# Reshaping an antibody interface against an HMA domain

The target, an HMA domain-containing protein from Bacteroidota: MNTLKFKSNINCTGCLSKVTPVMNDEKAIQQWDVNLEHDDRTLTVETNDLSAEEVQKIVGKVGFKAQLIED

The starting antibody Fv: VH: QVQLVQSGAEVKETGESLNISCKVSGNSSTDYLISWVRQMPGNGLEWMGRIFLGESFTNYRPSFQGHVTISADKSTSTAYLQWRSLKASDTAMYYCARDELIKLKRGGYNQALDIWGQGTMVTVSS VL: EIVMTQSPLTLPVTPGAPASISCRSSQSLLRGKENNLLDWYLQKPGQSPQLLIYLASTRFSGVPDRFSGSGSGTDFTLKISRVEAEDVGVYYCMQSNKPGDFGQGTRLEIK

Predicted structure:
Amino acid sequence: MNTLKFKSNINCTGCLSKVTPVMNDEKAIQQWDVNLEHDDRTLTVETNDLSAEEVQKIVGKVGFKAQLIED
Amino acid sequence: QVQLVQSGAEVKETGESLNISCKVSGNSSTDYLISWVRQMPGNGLEWMGRIFLGESFTNYRPSFQGHVTISADKSTSTAYLQWRSLKASDTAMYYCARDELIKLKRGGYNQALDIWGQGTMVTVSS
Amino acid sequence: EIVMTQSPLTLPVTPGAPASISCRSSQSLLRGKENNLLDWYLQKPGQSPQLLIYLASTRFSGVPDRFSGSGSGTDFTLKISRVEAEDVGVYYCMQSNKPGDFGQGTRLEIK
């Protein structure tokens, strides 16, 4: 189980409505969240199988960007 | 107050095309997911698919994919359900409903169908 | 695809009596440790469905507190503590993963 964290441009509830279906449809994602109250709009993804690049591609399908935060 | 207003009842013959609509009113935002739900006479509810109004991003239940087309016109905040060639088995009540964002405990999101249109009855005679 | 099975299919109830409706899913609806992605809807005669309960146990806005939801994983229950005449209709559970699946419905009747 890997936890990946990203700075994101997912910055509003309308953005979340767009992102939620694509994140929830991805079976390789066990858990995800976006902290709208953090300046980074931190996207957190728990996955066994996905790389940071694959997560970036998923959110990119609906017009959003994510930059990996090294922890 | 957000409302979903559907187009009126339709009486059609097999082989005809049909386009029914679901307009979001009471708010000019296009940041909604709209689901279509079928209810065949005397039967329960079936989720057919959904669309994000702001962009042409759709998901279909596999059994409906290729049989109907879900589309949207973001300039009018309207979702559509379309058939190229109706069958008698398409006779049903069709609802649209909004997938509203639900925050999960300990983070994450899901959606629930919180606002429903009034329904569009489609009758297809053979 | 997740098979949602409701019981009973028809539930006659005396006014003022409690009612209980079961919903079982073919797969666990638990996401993470505590979120059960199970919703309940009511379709009153001649009306569109309306949301009652989401996340298995959270009442939607405006829903009377005589309605309660419980359960986890694959086994869920909707309870009405005292049935009123306005509660007549068909109750559906729905798993809210994708694609969504409804149960076959439970028709509540006043006897």

Binder residues are labelled heavy or light, and unlabelled residues belong to the target. Numbering runs sequentially along each chain rather than following an antibody scheme. All structures and binding effects here are predicted by computation, not measured in a laboratory.

The site includes a helical stretch from T13 to D25 and a strand from Q30 to V34. Heavy CDR2 meets the helix around K18 and P21. Heavy CDR3 reaches from L16 and T20 across to the strand, and light CDR1 meets N24. Each variant is built on, and compared with, the best design so far, called the working design.

## Heavy L101F + light K98T

Heavy L101 rests against L16 and T20, while light K98 grazes D25. Would the antibody bind better or worse after these replacements? Worse, the prediction says.

Heavy F101 reaches T13 and S17 as well, but the binder shifts, parting heavy R50 from P21 and heavy F52 from K18. The larger ring may gain its contacts at its neighbours' expense.

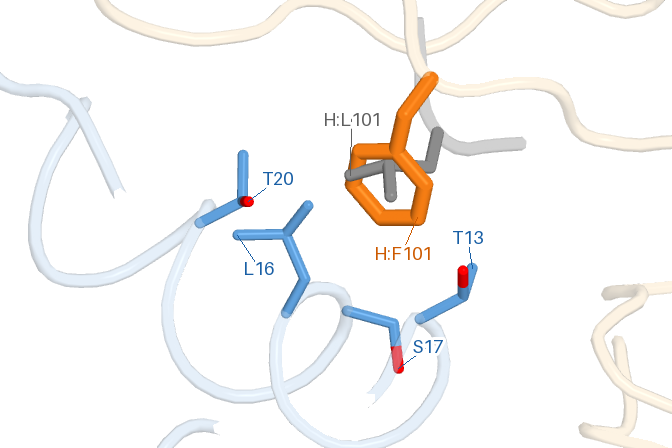
Heavy L101F, with the old side chain gray, the new one orange, and target T13, L16, S17 and T20 blue. Dashes in these pictures mark polar contacts in a single prediction; only those that persist from model to model count as bonds in the text.

## Heavy F52Q + heavy N110K

Heavy F52 lies against K18, and heavy N110 hydrogen-bonds to N24. Does this pair compromise binding? Yes, predicted binding suffers badly.

No reliable bound arrangement emerges. Losing both an aromatic surface and a short polar partner for N24 is a plausible cause.

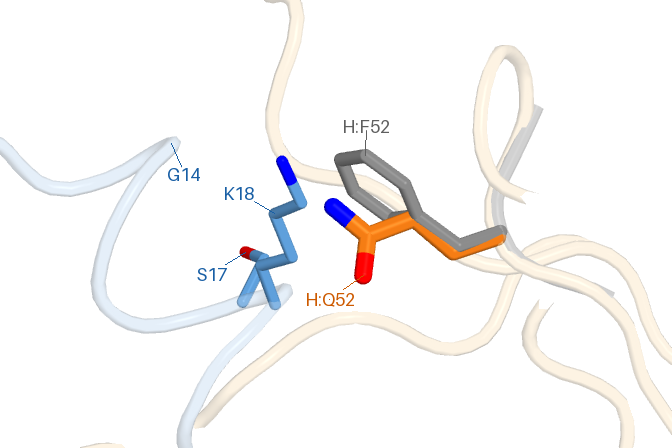
Heavy F52Q, laid onto the earlier pose, with target G14, S17 and K18.

## Heavy D31G + heavy L101I

Heavy D31 touches G14, and heavy L101 touches L16 and T20. Is this variant better, worse or the same as the working design? It is computed to be far worse.

Its placement on the target is uncertain. Isoleucine branches nearer the backbone than leucine, and glycine adds flexibility, so either could unsettle a loop.

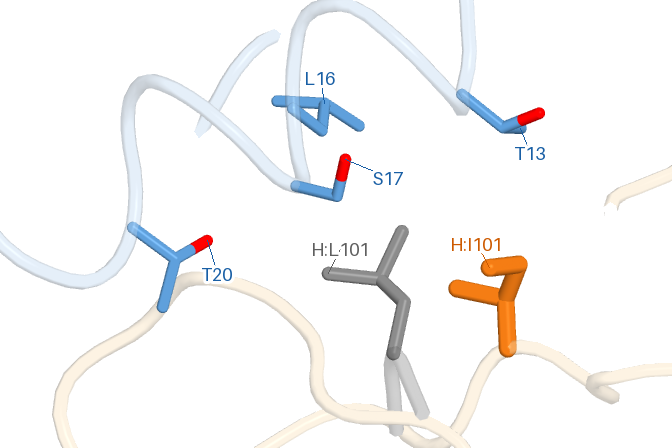
Heavy L101I with target T13, L16, S17 and T20.

## Heavy F52L + heavy L101D

Heavy F52 covers K18, while heavy L101 covers L16 and T20. Are these replacements expected to enhance or reduce affinity? They are expected to reduce it greatly.

The new contacts cannot be assigned with confidence. A charge beside nonpolar L16 is probably costly, and leucine lacks the flat face of heavy F52.

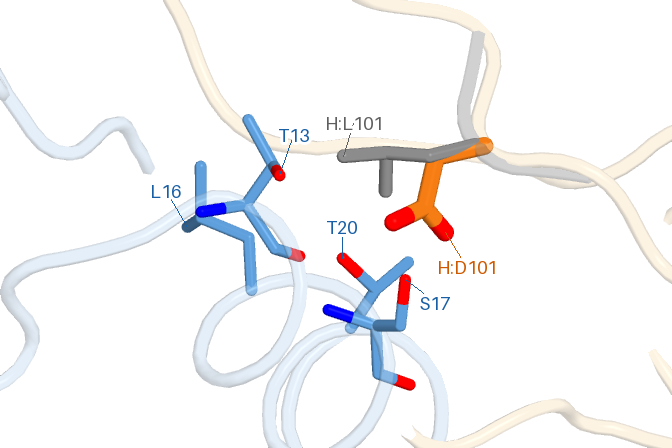
Heavy L101D, laid onto the earlier pose, with target T13, L16, S17 and T20.

## Heavy L33I + heavy F52Y + heavy L101I

Heavy L33 brushes S17 and P21, heavy F52 meets K18, and heavy L101 meets L16 and T20. Is this variant predicted to strengthen or weaken binding? To weaken it.

The binder sits differently. Heavy Y52 contacts T13 and G14 and hydrogen-bonds to S17, while heavy I101 and, faintly, heavy I33 touch T13. Even conservative replacements can apparently combine to dislodge the original fit.

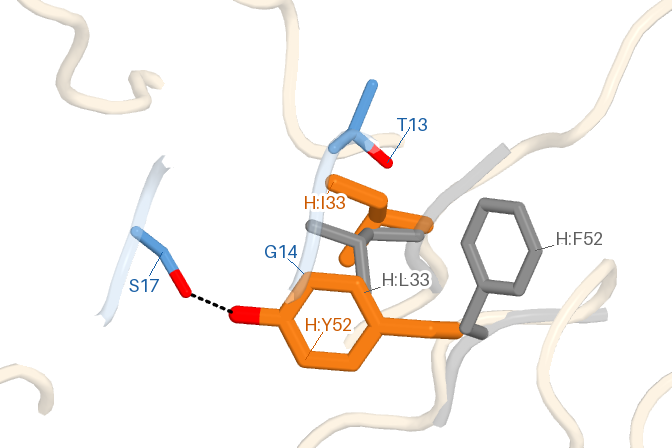
Heavy F52Y + heavy L33I with target T13, G14 and S17, the old binder laid onto the new pose.

## Heavy L101F + heavy G108A + light K98E

Heavy L101 contacts L16 and T20, the backbone of heavy G108 hydrogen-bonds to W32 and D33, and light K98 skims D25. What's the verdict? Unfavourable, with weaker predicted binding.

Heavy A108 keeps only the W32 bond, and light E98 grazes S17 and P21. Heavy F101 again adds T13 and S17 as the binder shifts and heavy CDR2 loses packing at K18 and P21. The repeat casts suspicion on the ring without isolating it.

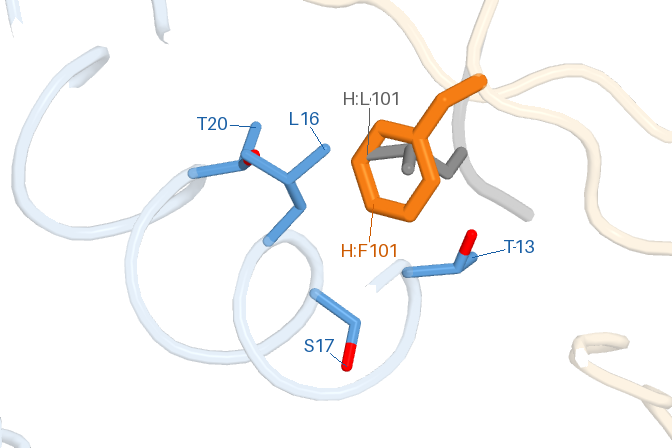
Heavy L101F with target T13, L16, S17 and T20.

## Heavy Q111L

Heavy Q111 leans on T20. Would the antibody bind better or worse with leucine here? Better, by prediction, and this becomes the working design.

Heavy L111 touches both T20 and P21, although heavy D31 leaves G14. A nonpolar side chain probably suits the threonine methyl group and proline ring better than an amide does.

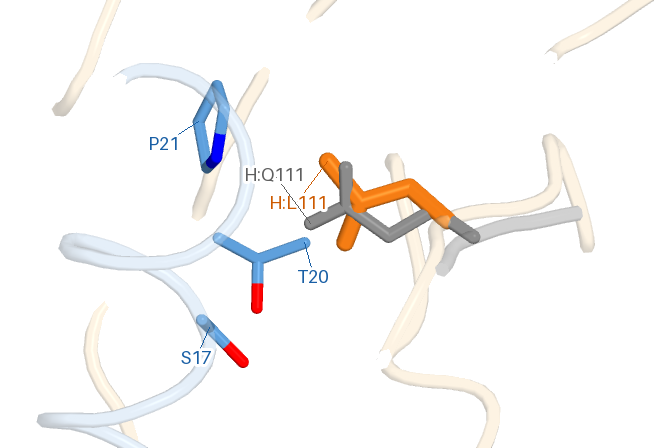
Heavy Q111L with target S17, T20 and P21.

## Heavy Y109N + light R31F

Heavy Y109 nestles among L16, T20 and W32. Its backbone hydrogen-bonds to N24, as does light R31. Does replacing both compromise binding? Yes, severely, as modelled.

No dependable pose results. Asparagine is probably too small to span helix and strand, and a phenylalanine side chain cannot replace the hydrogen bond to N24.

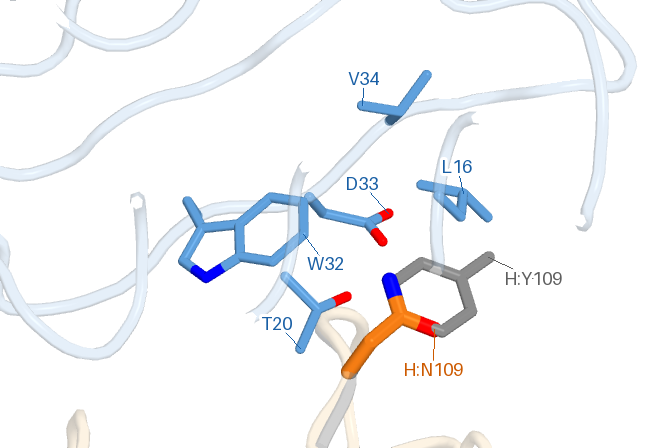
Heavy Y109N with target L16, T20, W32, D33 and V34.

## Heavy L101Y + heavy Y109E + heavy N110S

Heavy L101 now contacts L16, heavy Y109 lies against L16, T20 and W32, and heavy N110 bonds to N24. Is the variant better, worse or the same? Much worse in predicted binding.

Where it would sit is unclear. Glutamate may be poorly tolerated on this largely nonpolar patch, though the other replacements could also contribute.

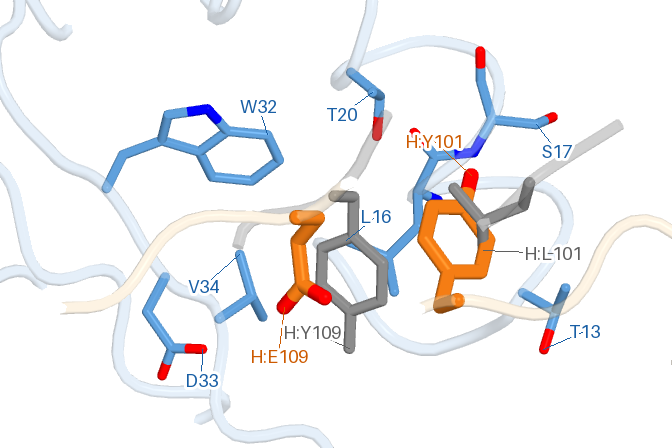
Heavy Y109E + heavy L101Y with target residues including T13, L16, T20 and W32.

## Heavy F57P + heavy L101M + heavy G107V

Heavy F57 touches V22, heavy L101 touches L16, and the heavy G107 backbone hydrogen-bonds to Q31. Should we expect higher or lower affinity? Much lower affinity is expected.

Heavy P57 meets V62, heavy M101 keeps L16, and heavy V107 lies against Q31 and D33 without the hydrogen bond. Proline and valine both restrict the backbone and may strain their loops.

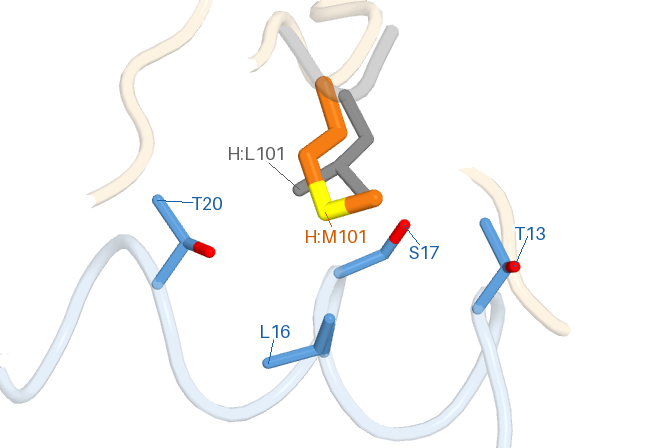
Heavy L101M with target T13, L16, S17 and T20.

## Heavy L33V + heavy N59I + light R31S

Heavy L33 now rests on P21, heavy N59 brushes P21 and D25, and light R31 bonds to N24. Is binding predicted to strengthen or weaken? To weaken sharply.

Heavy V33 only skims S17, heavy I59 has no lasting contact, and light S31 scarcely reaches N24. Heavy N110 also loses its N24 bond. Despite new contacts elsewhere, the shorter side chains seem to leave P21 and N24 poorly held.

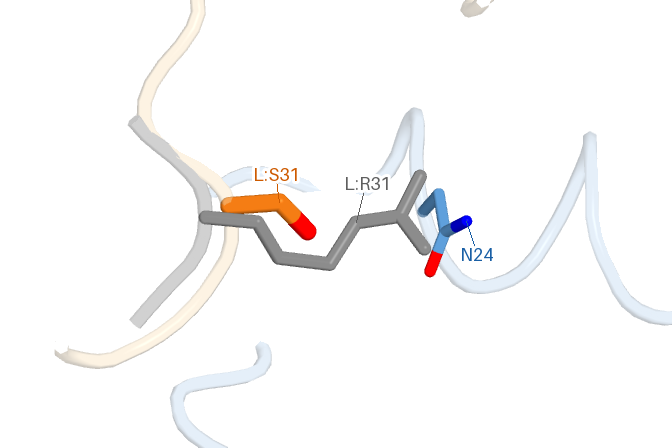
Light R31S with target N24, the old binder laid onto the new pose.

## Heavy L101I + heavy Y109R

Both original residues touch L16, and heavy Y109 also meets T20, W32 and N24. What's the verdict on this pair? Strongly unfavourable for predicted binding.

The modelled complex is too uncertain to read. Arginine, like asparagine and glutamate before it, may be a poor substitute for an aromatic ring here.

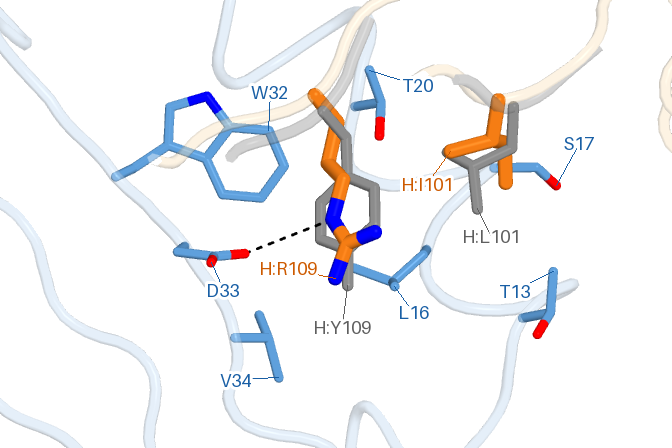
Heavy Y109R + heavy L101I with target residues including T13, L16, T20 and W32.

## Heavy L33F + light K98R

Heavy L33 contacts P21, while light K98 sits near the similarly charged K27. Would binding be better or worse afterwards? Better, as computed, so both replacements join the working design.

Heavy F33 stays on P21, and light R98 grazes D25. Heavy F52 gains S17, heavy D31 regains G14, and heavy G108 regains its W32 bond, while heavy F57 and heavy L111 lose some packing. The ring may help seat the helix, but the contacts do not single out a cause.

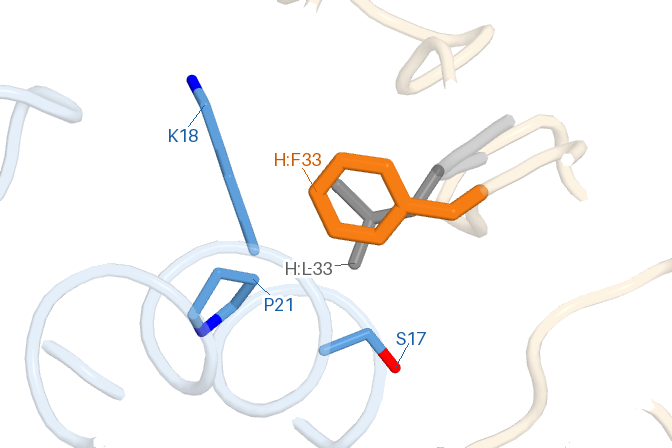
Heavy L33F with target S17, K18 and P21.

## Heavy F33L + heavy L111Q

Heavy F33 lies on P21, and heavy L111 now only brushes T20 and P21. Does restoring the starting residues compromise binding? Yes, the predicted loss is large.

Heavy L33 still meets P21 and heavy Q111 meets T20, but heavy F52 leaves S17 and heavy L101 leaves T13. Light R98 is still present, so it apparently cannot sustain the gains alone.

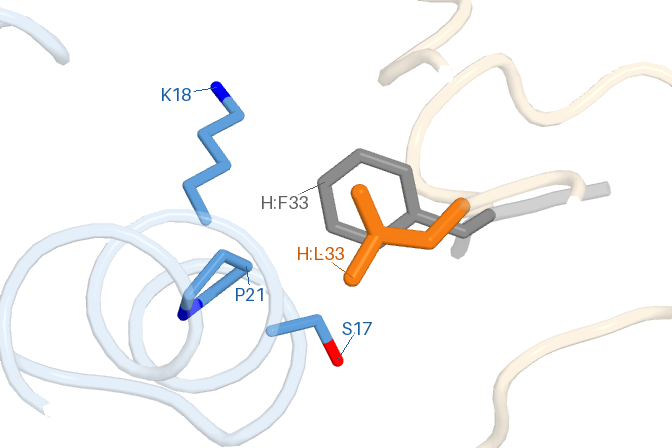
Heavy F33L with target S17, K18 and P21.

## Heavy K103R + light R31Y + light N97L

Heavy K103, initially paired with D33, now has no stable contact, and neither does light N97. Light R31 touches and hydrogen-bonds to N24. Is this variant better, worse or the same? It is predicted to bind better and becomes the working design.

Heavy R103 forms a salt bridge with D33, light Y31 hydrogen-bonds to N24 and W32, and light L97 skims N24 and D25. Heavy F33 gains S17 and K18, and heavy F57 also reaches K18. Firmer attachment to the strand may explain the improvement, which belongs to the set as a whole.

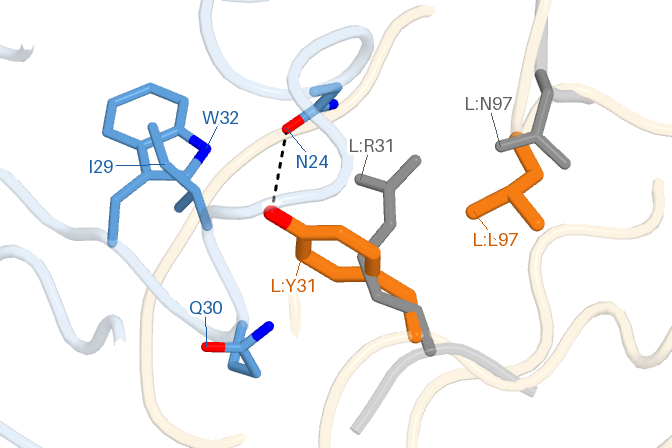
Light R31Y + light N97L with target N24, I29, Q30 and W32.

## Heavy F33L + heavy F52D + heavy N110D

Heavy F33 covers S17, K18 and P21, heavy F52 meets S17 and K18, and heavy N110 bonds to N24. Are these replacements expected to enhance or reduce affinity? A large reduction is expected, so the working design stands.

Heavy L33 keeps only S17, heavy D52 moves to G14, and heavy D110 merely grazes T20. The salt bridge from heavy E55 to K18 also disappears. The surface around K18 seems to prefer aromatic cover to another negative charge.

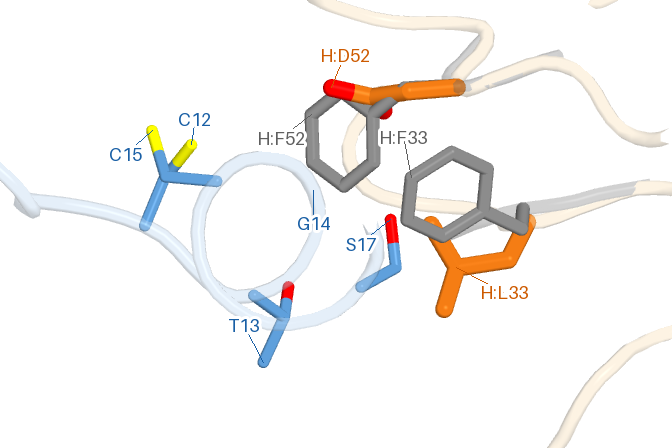
Heavy F33L + heavy F52D with target C12, T13, G14, C15 and S17, the old binder laid onto the new pose.

## The resulting design

The best design carries heavy L33F + heavy K103R + heavy Q111L + light R31Y + light N97L + light K98R. It is predicted to bind far better than the starting antibody, with a confidently modelled interface.

Its sequence: VH: QVQLVQSGAEVKETGESLNISCKVSGNSSTDYFISWVRQMPGNGLEWMGRIFLGESFTNYRPSFQGHVTISADKSTSTAYLQWRSLKASDTAMYYCARDELIRLKRGGYNLALDIWGQGTMVTVSS VL: EIVMTQSPLTLPVTPGAPASISCRSSQSLLYGKENNLLDWYLQKPGQSPQLLIYLASTRFSGVPDRFSGSGSGTDFTLKISRVEAEDVGVYYCMQSLRPGDFGQGTRLEIK

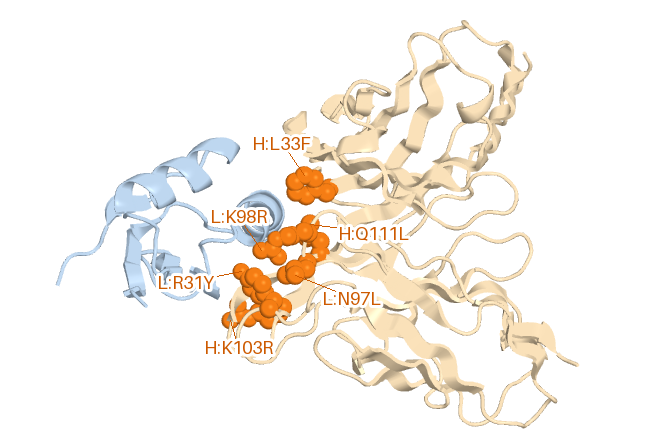
The final complex, with the target pale blue, the binder pale orange, and side chains that differ from the start as orange spheres.

## What this target wants

The predictions favour nonpolar and aromatic cover along the helix: phenylalanines at heavy 33, 52 and 57 around S17, K18 and P21, and leucines at heavy 101 and 111. Only heavy Q111L is tested alone, so the other preferences are inferred from combinations.

They also favour keeping heavy Y109 between L16 and W32, and glycines at heavy 107 and 108 beside the strand. Polar partners complete the site: heavy E55 for K18, arginine at heavy 103 for D33, heavy N110 for N24, and tyrosine at light 31 for both N24 and W32.

The predictions argue against polar or charged substitutes for heavy F52 and heavy Y109, stiffer residues in place of the loop glycines, and stripping N24 of its hydrogen bonds. They also advise caution at heavy L101, since every variant that replaces it fares worse, even when the new residue is as similar as isoleucine.